Interviewer: The target is an Hpt domain protein from Treponema.

Target sequence: MDDTDGKILDSEKGLSLVDNDGELYRLLLDTFLSDAKFDPESFGKLVSAGNRDGAASYIHALKGAGRQIGAERLAAAGQRLEDVLRGKAGGNVAALAGKVLTEYELASEAVRNFRL

Starting binder sequence: GPAARMRELRRIAVSTMRRHSPDGARELDRDLSALPPDASLLDVQVTVIPALIRTMARMRAAGDPDGARRLRRDMLAALFEIARVFRATQ

Computed backbone of the complex, before any changes:
């Protein structure tokens, strides 16, 4: 029920998605840290410009990245924000974006600490 | 630009796959061609890796686990090259 009950980085699930190949998983984790960043200023500009489709696409990409490595809390937070941006649910965009930022930072720290 | 970069990344991945599996290469080329020109490095990786896994599974099911191992070796090298090229042309 409370999404804080999920894992910040479910590495067992992330590994299963790459056929338990540790080297492929490490590659995805490294790319997540270097290239899959959440920039709240860039996101905020999309929203303030009324570009909800662009904002939703931005979050969709982050959600997909999180799901692929097992960052399930980040993916869930991204899904909630994406649903609001696409008109599928109600919610406070600024608050949900803040949750995404928090989960992104937690996932990033977990990835930096992950050892195979 | 982004379109030229994507074409180069696609060329690296698909040509490597083609050496091992023409069917895998056609599938991978289709999937990579569906990506927008400004797709991220991670978008490319999460497109390539499932194609690699599917193709390796087919090779193992056909009784060719050594072929699957060789494909993995070459595609992993291609993925490292893709990351290098992407970052050099950002």
């Amino acid at each position: 029920m409370d999404d804080t009950d999920g894992k910040i980085l479910d590495s067992e699930k992330g590994l299963s998605l790459v056929d338990n190949d540790g080297e492929l998983y490490r590659l995805l984790l490294d790319t997540f840290l270097s290239d899959a960043k959440f920039d709240p200023e860039s996101f905020g500009k999309l929203v303030s410009a009324g570009n909800r489709d662009g904002a939703a696409s931005y979050i969709h990409a982050l959600k997909g990245a999180g799901r692929q490595i097992g960052a399930e809390r980040l993916a869930a937070a991204g899904q909630r924000l994406e649903d609001v941006l696409r008109g599928k649910a109600g919610g406070n965009v600024a608050a949900l974006a803040g949750k995404v930022l928090t989960e992104y930072e937690l996932a990033s720290e977990a990835v930096r600490n992950f050892r195979l | 630009g982004p379109a030229a970069r994507m074409r180069e990344l696609r060329r690296i991945a698909v040509s490597t796959m083609r050496r091992h599996s023409p069917d895998g290469a056609r599938e991978l080329d289709r999937d990579l061609s569906a990506l927008p020109p400004d797709a991220s490095l991670l978008d490319v990786q999460v497109t390539v890796i499932p194609a690699l896994i599917r193709t390796m599974a087919r090779m193992r099911a056909a009784g060719d686990p050594d072929g699957a191992r060789r494909l993995r070796r070459d595609m992993l090298a291609a993925l490292f090259e893709i990351a290098r090229v992407f970052r050099a042309t950002q």

Designer: Every structure and binding outcome here is a computer prediction, not a measurement.

Interviewer: What does I53M/R60V do in the first round?

Designer: It ranks lower than the start. On binder helix 3, Ile53 touches target Val18 and Asp19, while methionine keeps only Val18. Valine at 60 has no charge, so arginine's salt bridge to Asp19 disappears too.

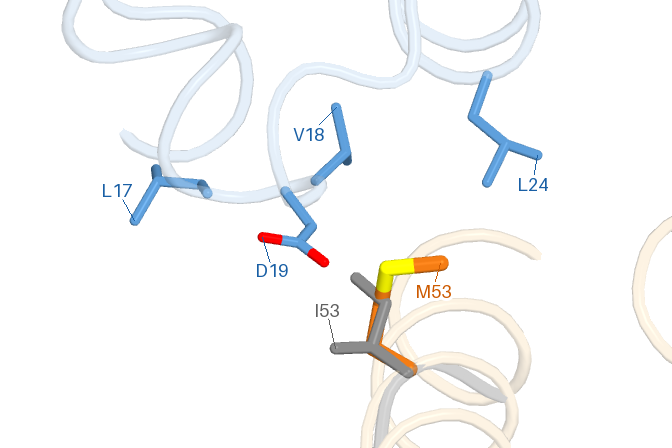
Binder substitution I53M beside target Leu17, Val18, Asp19 and Leu24, with the old side chain gray, the new orange and the target blue. Throughout, dashed lines are the polar contacts of just the one model drawn; only those that persist from model to model count as bonds in the text.

Interviewer: And L52R/L76F?

Designer: That is predicted to be very harmful. Binder Leu52 grazes target Leu24, and Leu76, on helix 4, rests against target Glu23 and Leu24. A charge and a rigid ring may fit poorly around Leu24, but the variant cannot be placed reliably.

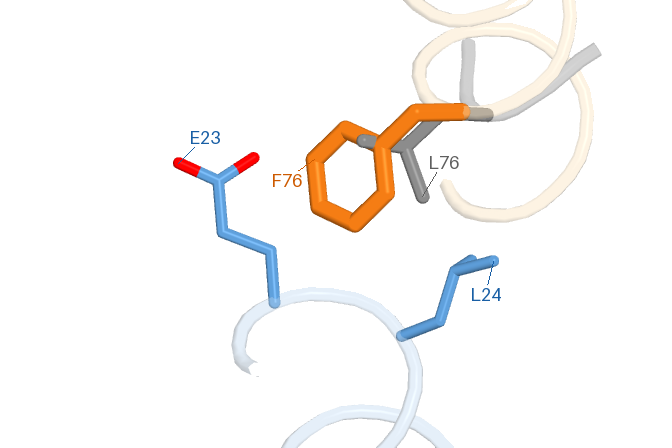
L76F near target Glu23 and Leu24.

Interviewer: How about R72K/L76M?

Designer: This pair ranks higher and becomes the working design. Binder Lys72 keeps arginine's salt bridges to target Asp21 and Glu23 and also lies against Glu23. Met76 preserves leucine's contacts, and binder Ile53 gains target Leu24, although binder Arg60 loses its bridge. Flexible methionine may settle in more easily, but neither substitution can be credited alone.

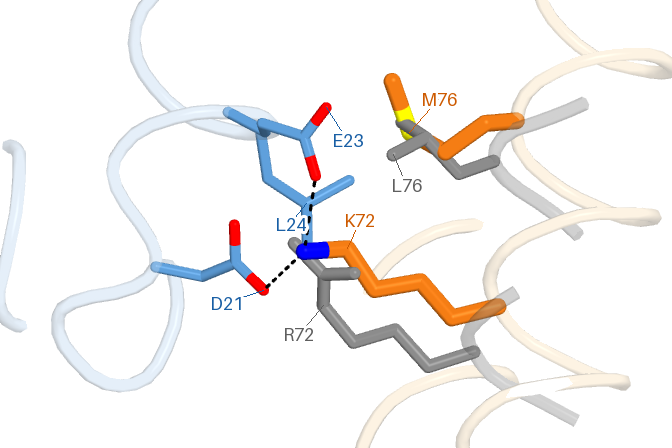
R72K/L76M with target Asp21, Glu23 and Leu24.

Interviewer: What comes of V46H/M76Y?

Designer: It scores far below the working design. Binder His46 meets target Gln68, as valine does. Tyr76 adds target Leu27 to methionine's contacts, while binder Ile53 leaves Leu24. The rings may crowd the interface, though the contacts hardly explain so large a drop.

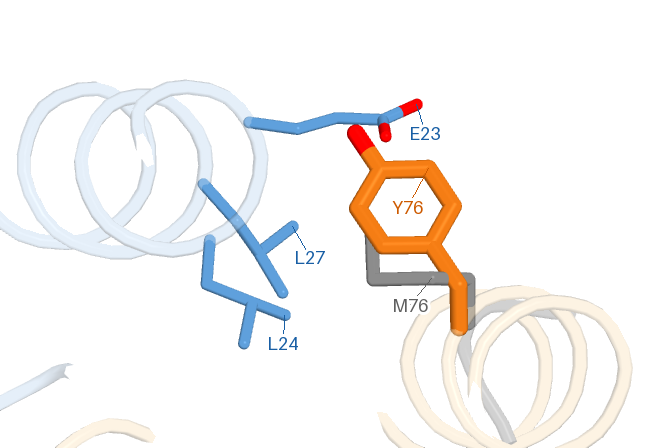
M76Y with target Glu23, Leu24 and Leu27.

Interviewer: And L42I/K72N?

Designer: They are expected to hurt badly. Binder Leu42, on helix 3, normally covers target Leu28, Thr31 and Ala65, and isoleucine branches closer to the backbone. Asparagine lacks lysine's charge and reach. No dependable arrangement emerges, so the cause is uncertain.

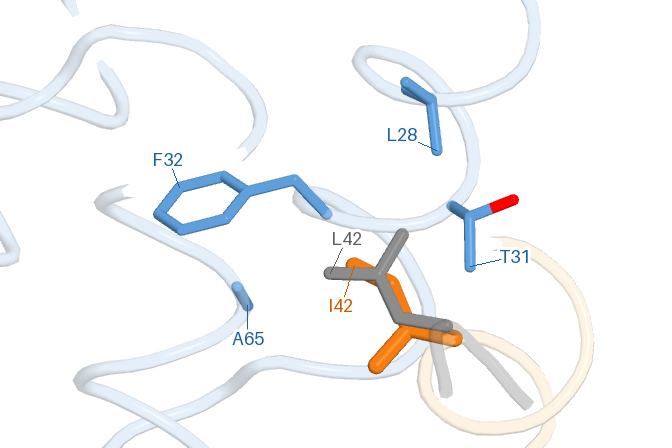
L42I with target Leu28, Thr31, Phe32 and Ala65.

Interviewer: Where does L42F/M76R land?

Designer: It ranks about level, so the working design stays. Binder Phe42 extends leucine's reach to target Phe32, Gln68 and Ile69, and Arg76 adds salt bridges to target Asp21 and Glu23. However, binder Ile49 and Ile53 both leave target Leu24, which may cancel those gains.

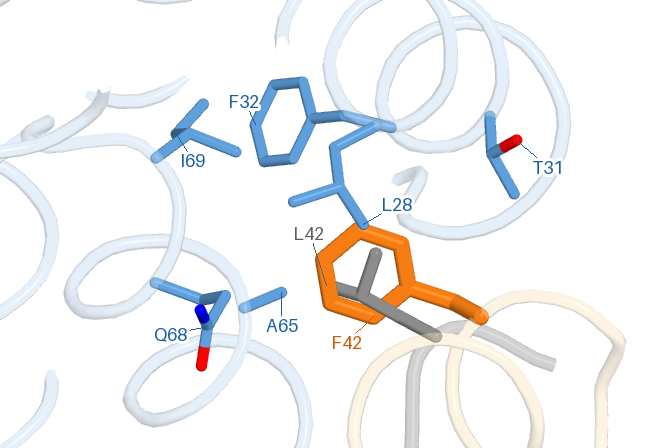
L42F among target Leu28, Thr31, Phe32, Ala65, Gln68 and Ile69.

Interviewer: What about L42F/K72N?

Designer: That is predicted to destabilize the complex greatly. Binder Phe42 again spreads widely, but Asn72 trades lysine's salt bridges for a hydrogen bond to target Asp21. Since phenylalanine is tolerated in the previous round, the lost charge is the likelier cause.

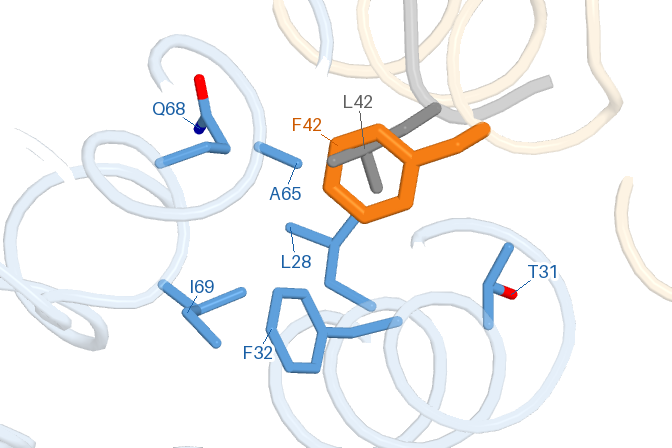
L42F against target Leu28, Thr31, Phe32, Ala65, Gln68 and Ile69.

Interviewer: How does L52I/R87E fare?

Designer: It ranks much lower. Binder Arg87, on helix 4, hydrogen-bonds to target Ser34 and pairs with Asp35. Glutamate does neither and may be repelled by the aspartate. Isoleucine at binder position 52 loses leucine's hold on target Leu24, and the binder shifts.

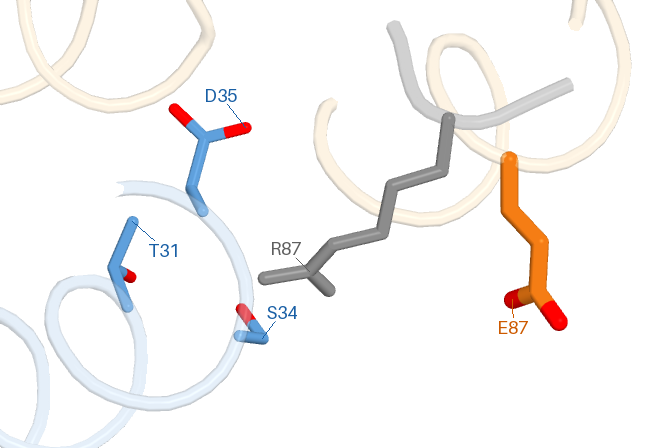
R87E near target Thr31, Ser34 and Asp35.

Interviewer: And L79Y/R87M?

Designer: The prediction is a large destabilization. On binder helix 4, Tyr79 keeps leucine's contact with target Leu27 and adds a hydrogen bond to target Thr31, while Met87 loses arginine's partners. The binder moves, taking its Leu41 and Leu42 off Thr31, so tyrosine may be displacing useful packing.

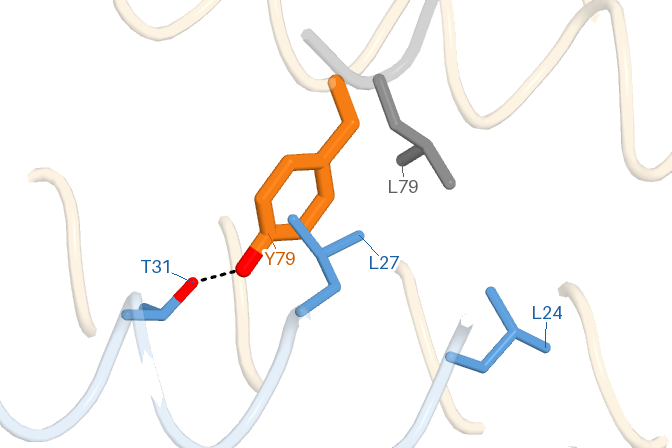
L79Y with target Leu24, Leu27 and Thr31.

Interviewer: What happens with I53M/F80D?

Designer: It scores below the working design. Binder Met53 holds target Val18 and Asp19 but loses Leu24. Binder Phe80 leans on target Leu27, and aspartate gives that up, as one might expect of a short, charged group beside a hydrocarbon surface.

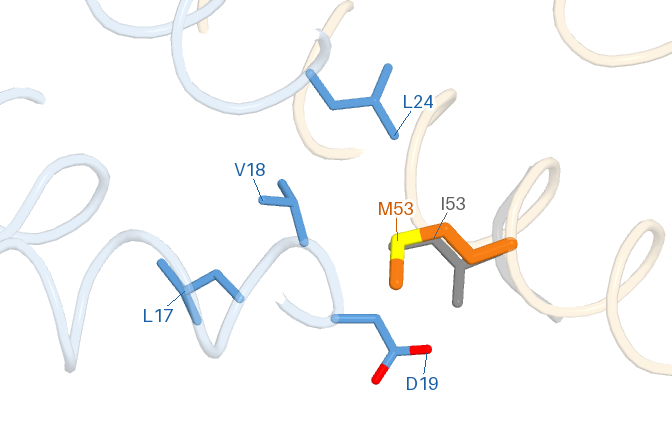
I53M near target Leu17, Val18, Asp19 and Leu24.

Interviewer: And L42N/I49V?

Designer: Those are expected to hurt. Polar Asn42 on the binder keeps only target Ala65, losing Leu28 and Thr31. Binder Ile49 nestles among target Val18, Leu24 and Leu28, whereas the shorter valine just brushes Val18 and Leu28. Both probably leave hydrophobic surface less covered.

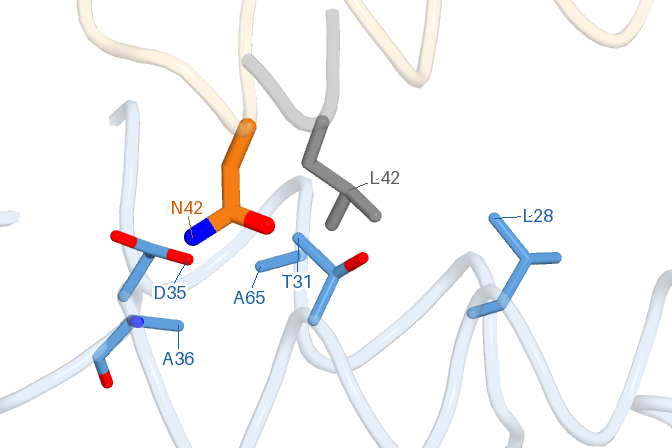
L42N with target Leu28, Thr31, Asp35, Ala36 and Ala65.

Interviewer: What does Q45H/L79W do?

Designer: It falls far below the working design. Binder Gln45, on helix 3, lies along target Leu27, Leu28 and Thr31 and hydrogen-bonds to the threonine. Histidine merely touches Thr31. Binder Trp79 adds Leu28, but its bulk may pry the surfaces apart, since binder Ile49 and Ile53 lose target Leu24.

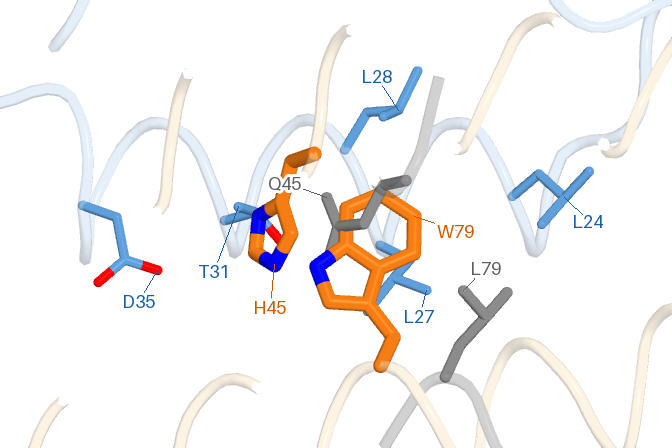
Q45H/L79W with target Leu24, Leu27, Leu28, Thr31 and Asp35.

Interviewer: How about L79T/R87W?

Designer: It is predicted to be severely harmful. Binder Thr79 still touches target Leu27, but Trp87 only skims target Ser34 and Asp35, without arginine's polar bonds. Binder Gln45 also loses its hydrogen bond and both leucine contacts, suggesting that the disturbance spreads.

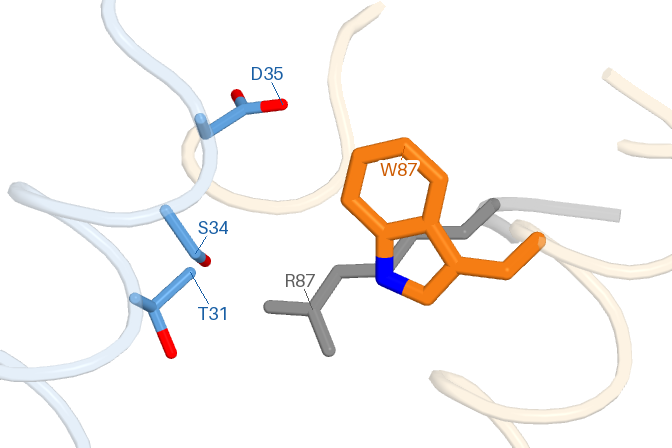
R87W near target Thr31, Ser34 and Asp35.

Interviewer: And Q45N/M76L?

Designer: That pair ranks far lower. Binder Asn45 keeps the hydrogen bond to target Thr31 but, being a carbon shorter, loses glutamine's packing. Binder Leu76 touches the same residues as methionine. The lost packing is the visible suspect, though undoing Met76 may contribute.

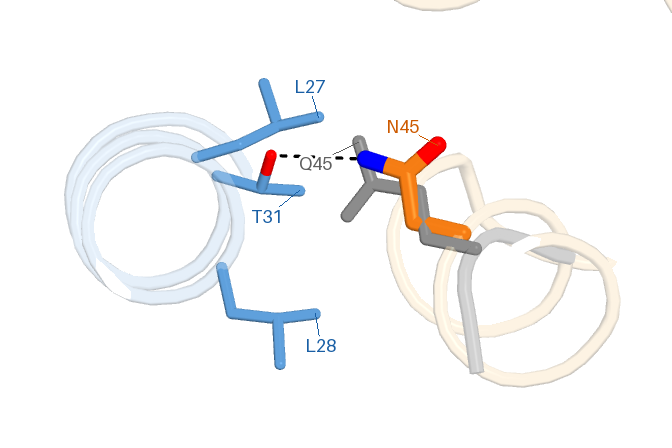
Q45N with target Leu27, Leu28 and Thr31.

Interviewer: What of I53V/R87L?

Designer: It is predicted to be harmless, but with no gain it is not kept. Binder Val53 retains only target Val18, and Leu87 loses arginine's bonds. Binder Ser40 and Leu42 pick up target Asp35, perhaps compensating. Arg87 therefore looks replaceable, and the earlier drops involving it may owe much to the accompanying substitutions at 52 and 79.

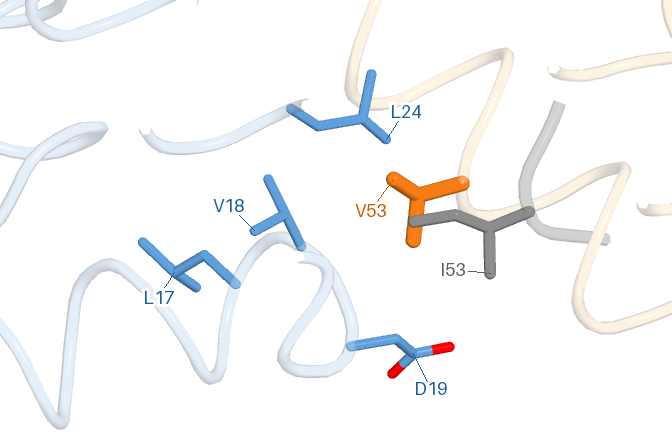
I53V near target Leu17, Val18, Asp19 and Leu24.

Interviewer: And Q45L/V46F?

Designer: They are predicted to destabilize the complex. Binder Leu45 preserves glutamine's packing but cannot hydrogen-bond to target Thr31. Binder Phe46 adds target Leu28 to Gln68, while binder Leu42 loses target Ala65. Alongside the asparagine result, this suggests position 45 benefits from both length and a polar tip.

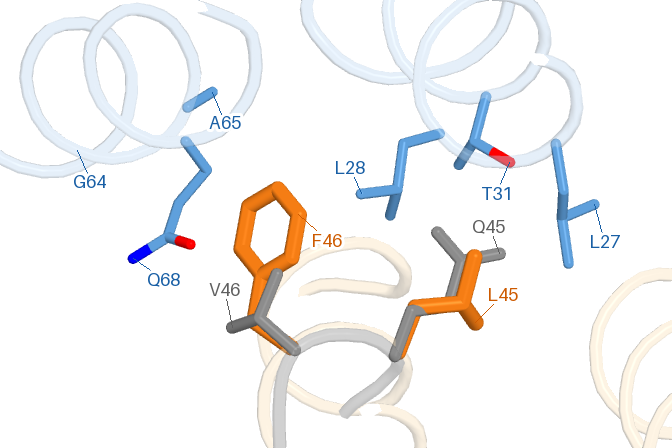
Q45L/V46F with target Leu27, Leu28, Thr31, Gly64, Ala65 and Gln68.

Interviewer: What does E8R/P50H do?

Designer: It scores above the working design and replaces it. Position 8, on binder helix 1, makes no lasting target contact either way. Binder His50 lightly touches target Leu17 and Gln68, which proline does not, and binder Leu42 gains target Phe32 and Gln68. Removing proline may regularize helix 3, and arginine may suit the acidic target, but the contacts do not settle which matters.

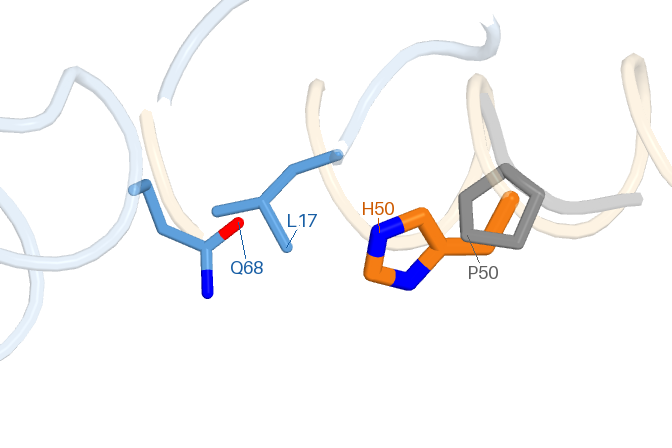
P50H near target Leu17 and Gln68.

Interviewer: Which design is best overall?

Designer: The one carrying E8R/P50H/R72K/L76M. It ranks far higher than the start, and its interface is predicted with confidence.

Final sequence: GPAARMRRLRRIAVSTMRRHSPDGARELDRDLSALPPDASLLDVQVTVIHALIRTMARMRAAGDPDGARRLKRDMMAALFEIARVFRATQ

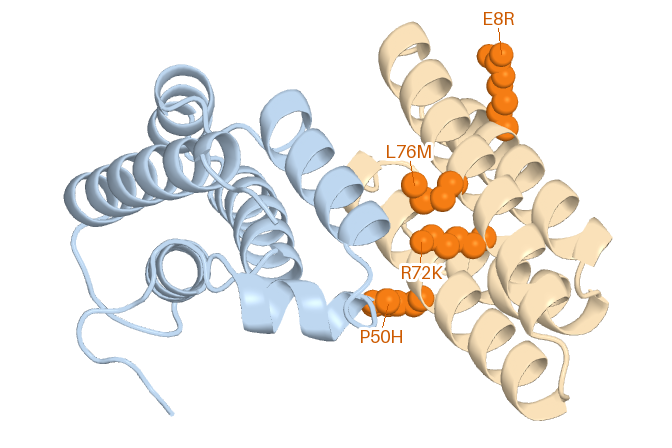
The final complex, with the target pale blue, the binder pale orange and side chains that differ from the start as orange spheres.

Interviewer: What does this target want from a binder?

Designer: The predictions favor hydrophobic cover from helices 3 and 4. Binder Ile49, Leu52, Ile53, Met76, Leu79 and Phe80 shield target Val18, Leu24, Leu27 and Leu28, while Leu41, Leu42 and Val46 extend the patch toward target Thr31, Phe32 and Gln68. Binder Gln45 supplies both packing and a hydrogen bond to Thr31. At the edge, they favor a positive charge at binder position 72, facing target Asp21 and Glu23, and histidine at 50 together with arginine at 8. The salt bridges of binder Arg60 and Arg87 seem more dispensable.

They disfavor rings at binder positions 46, 76 and 79, shorter side chains at 45 and 49, asparagine at 42 or 72, methionine at 53, aspartate at 80 and replacing Leu52. Because substitutions always come in pairs here, each preference is an inference.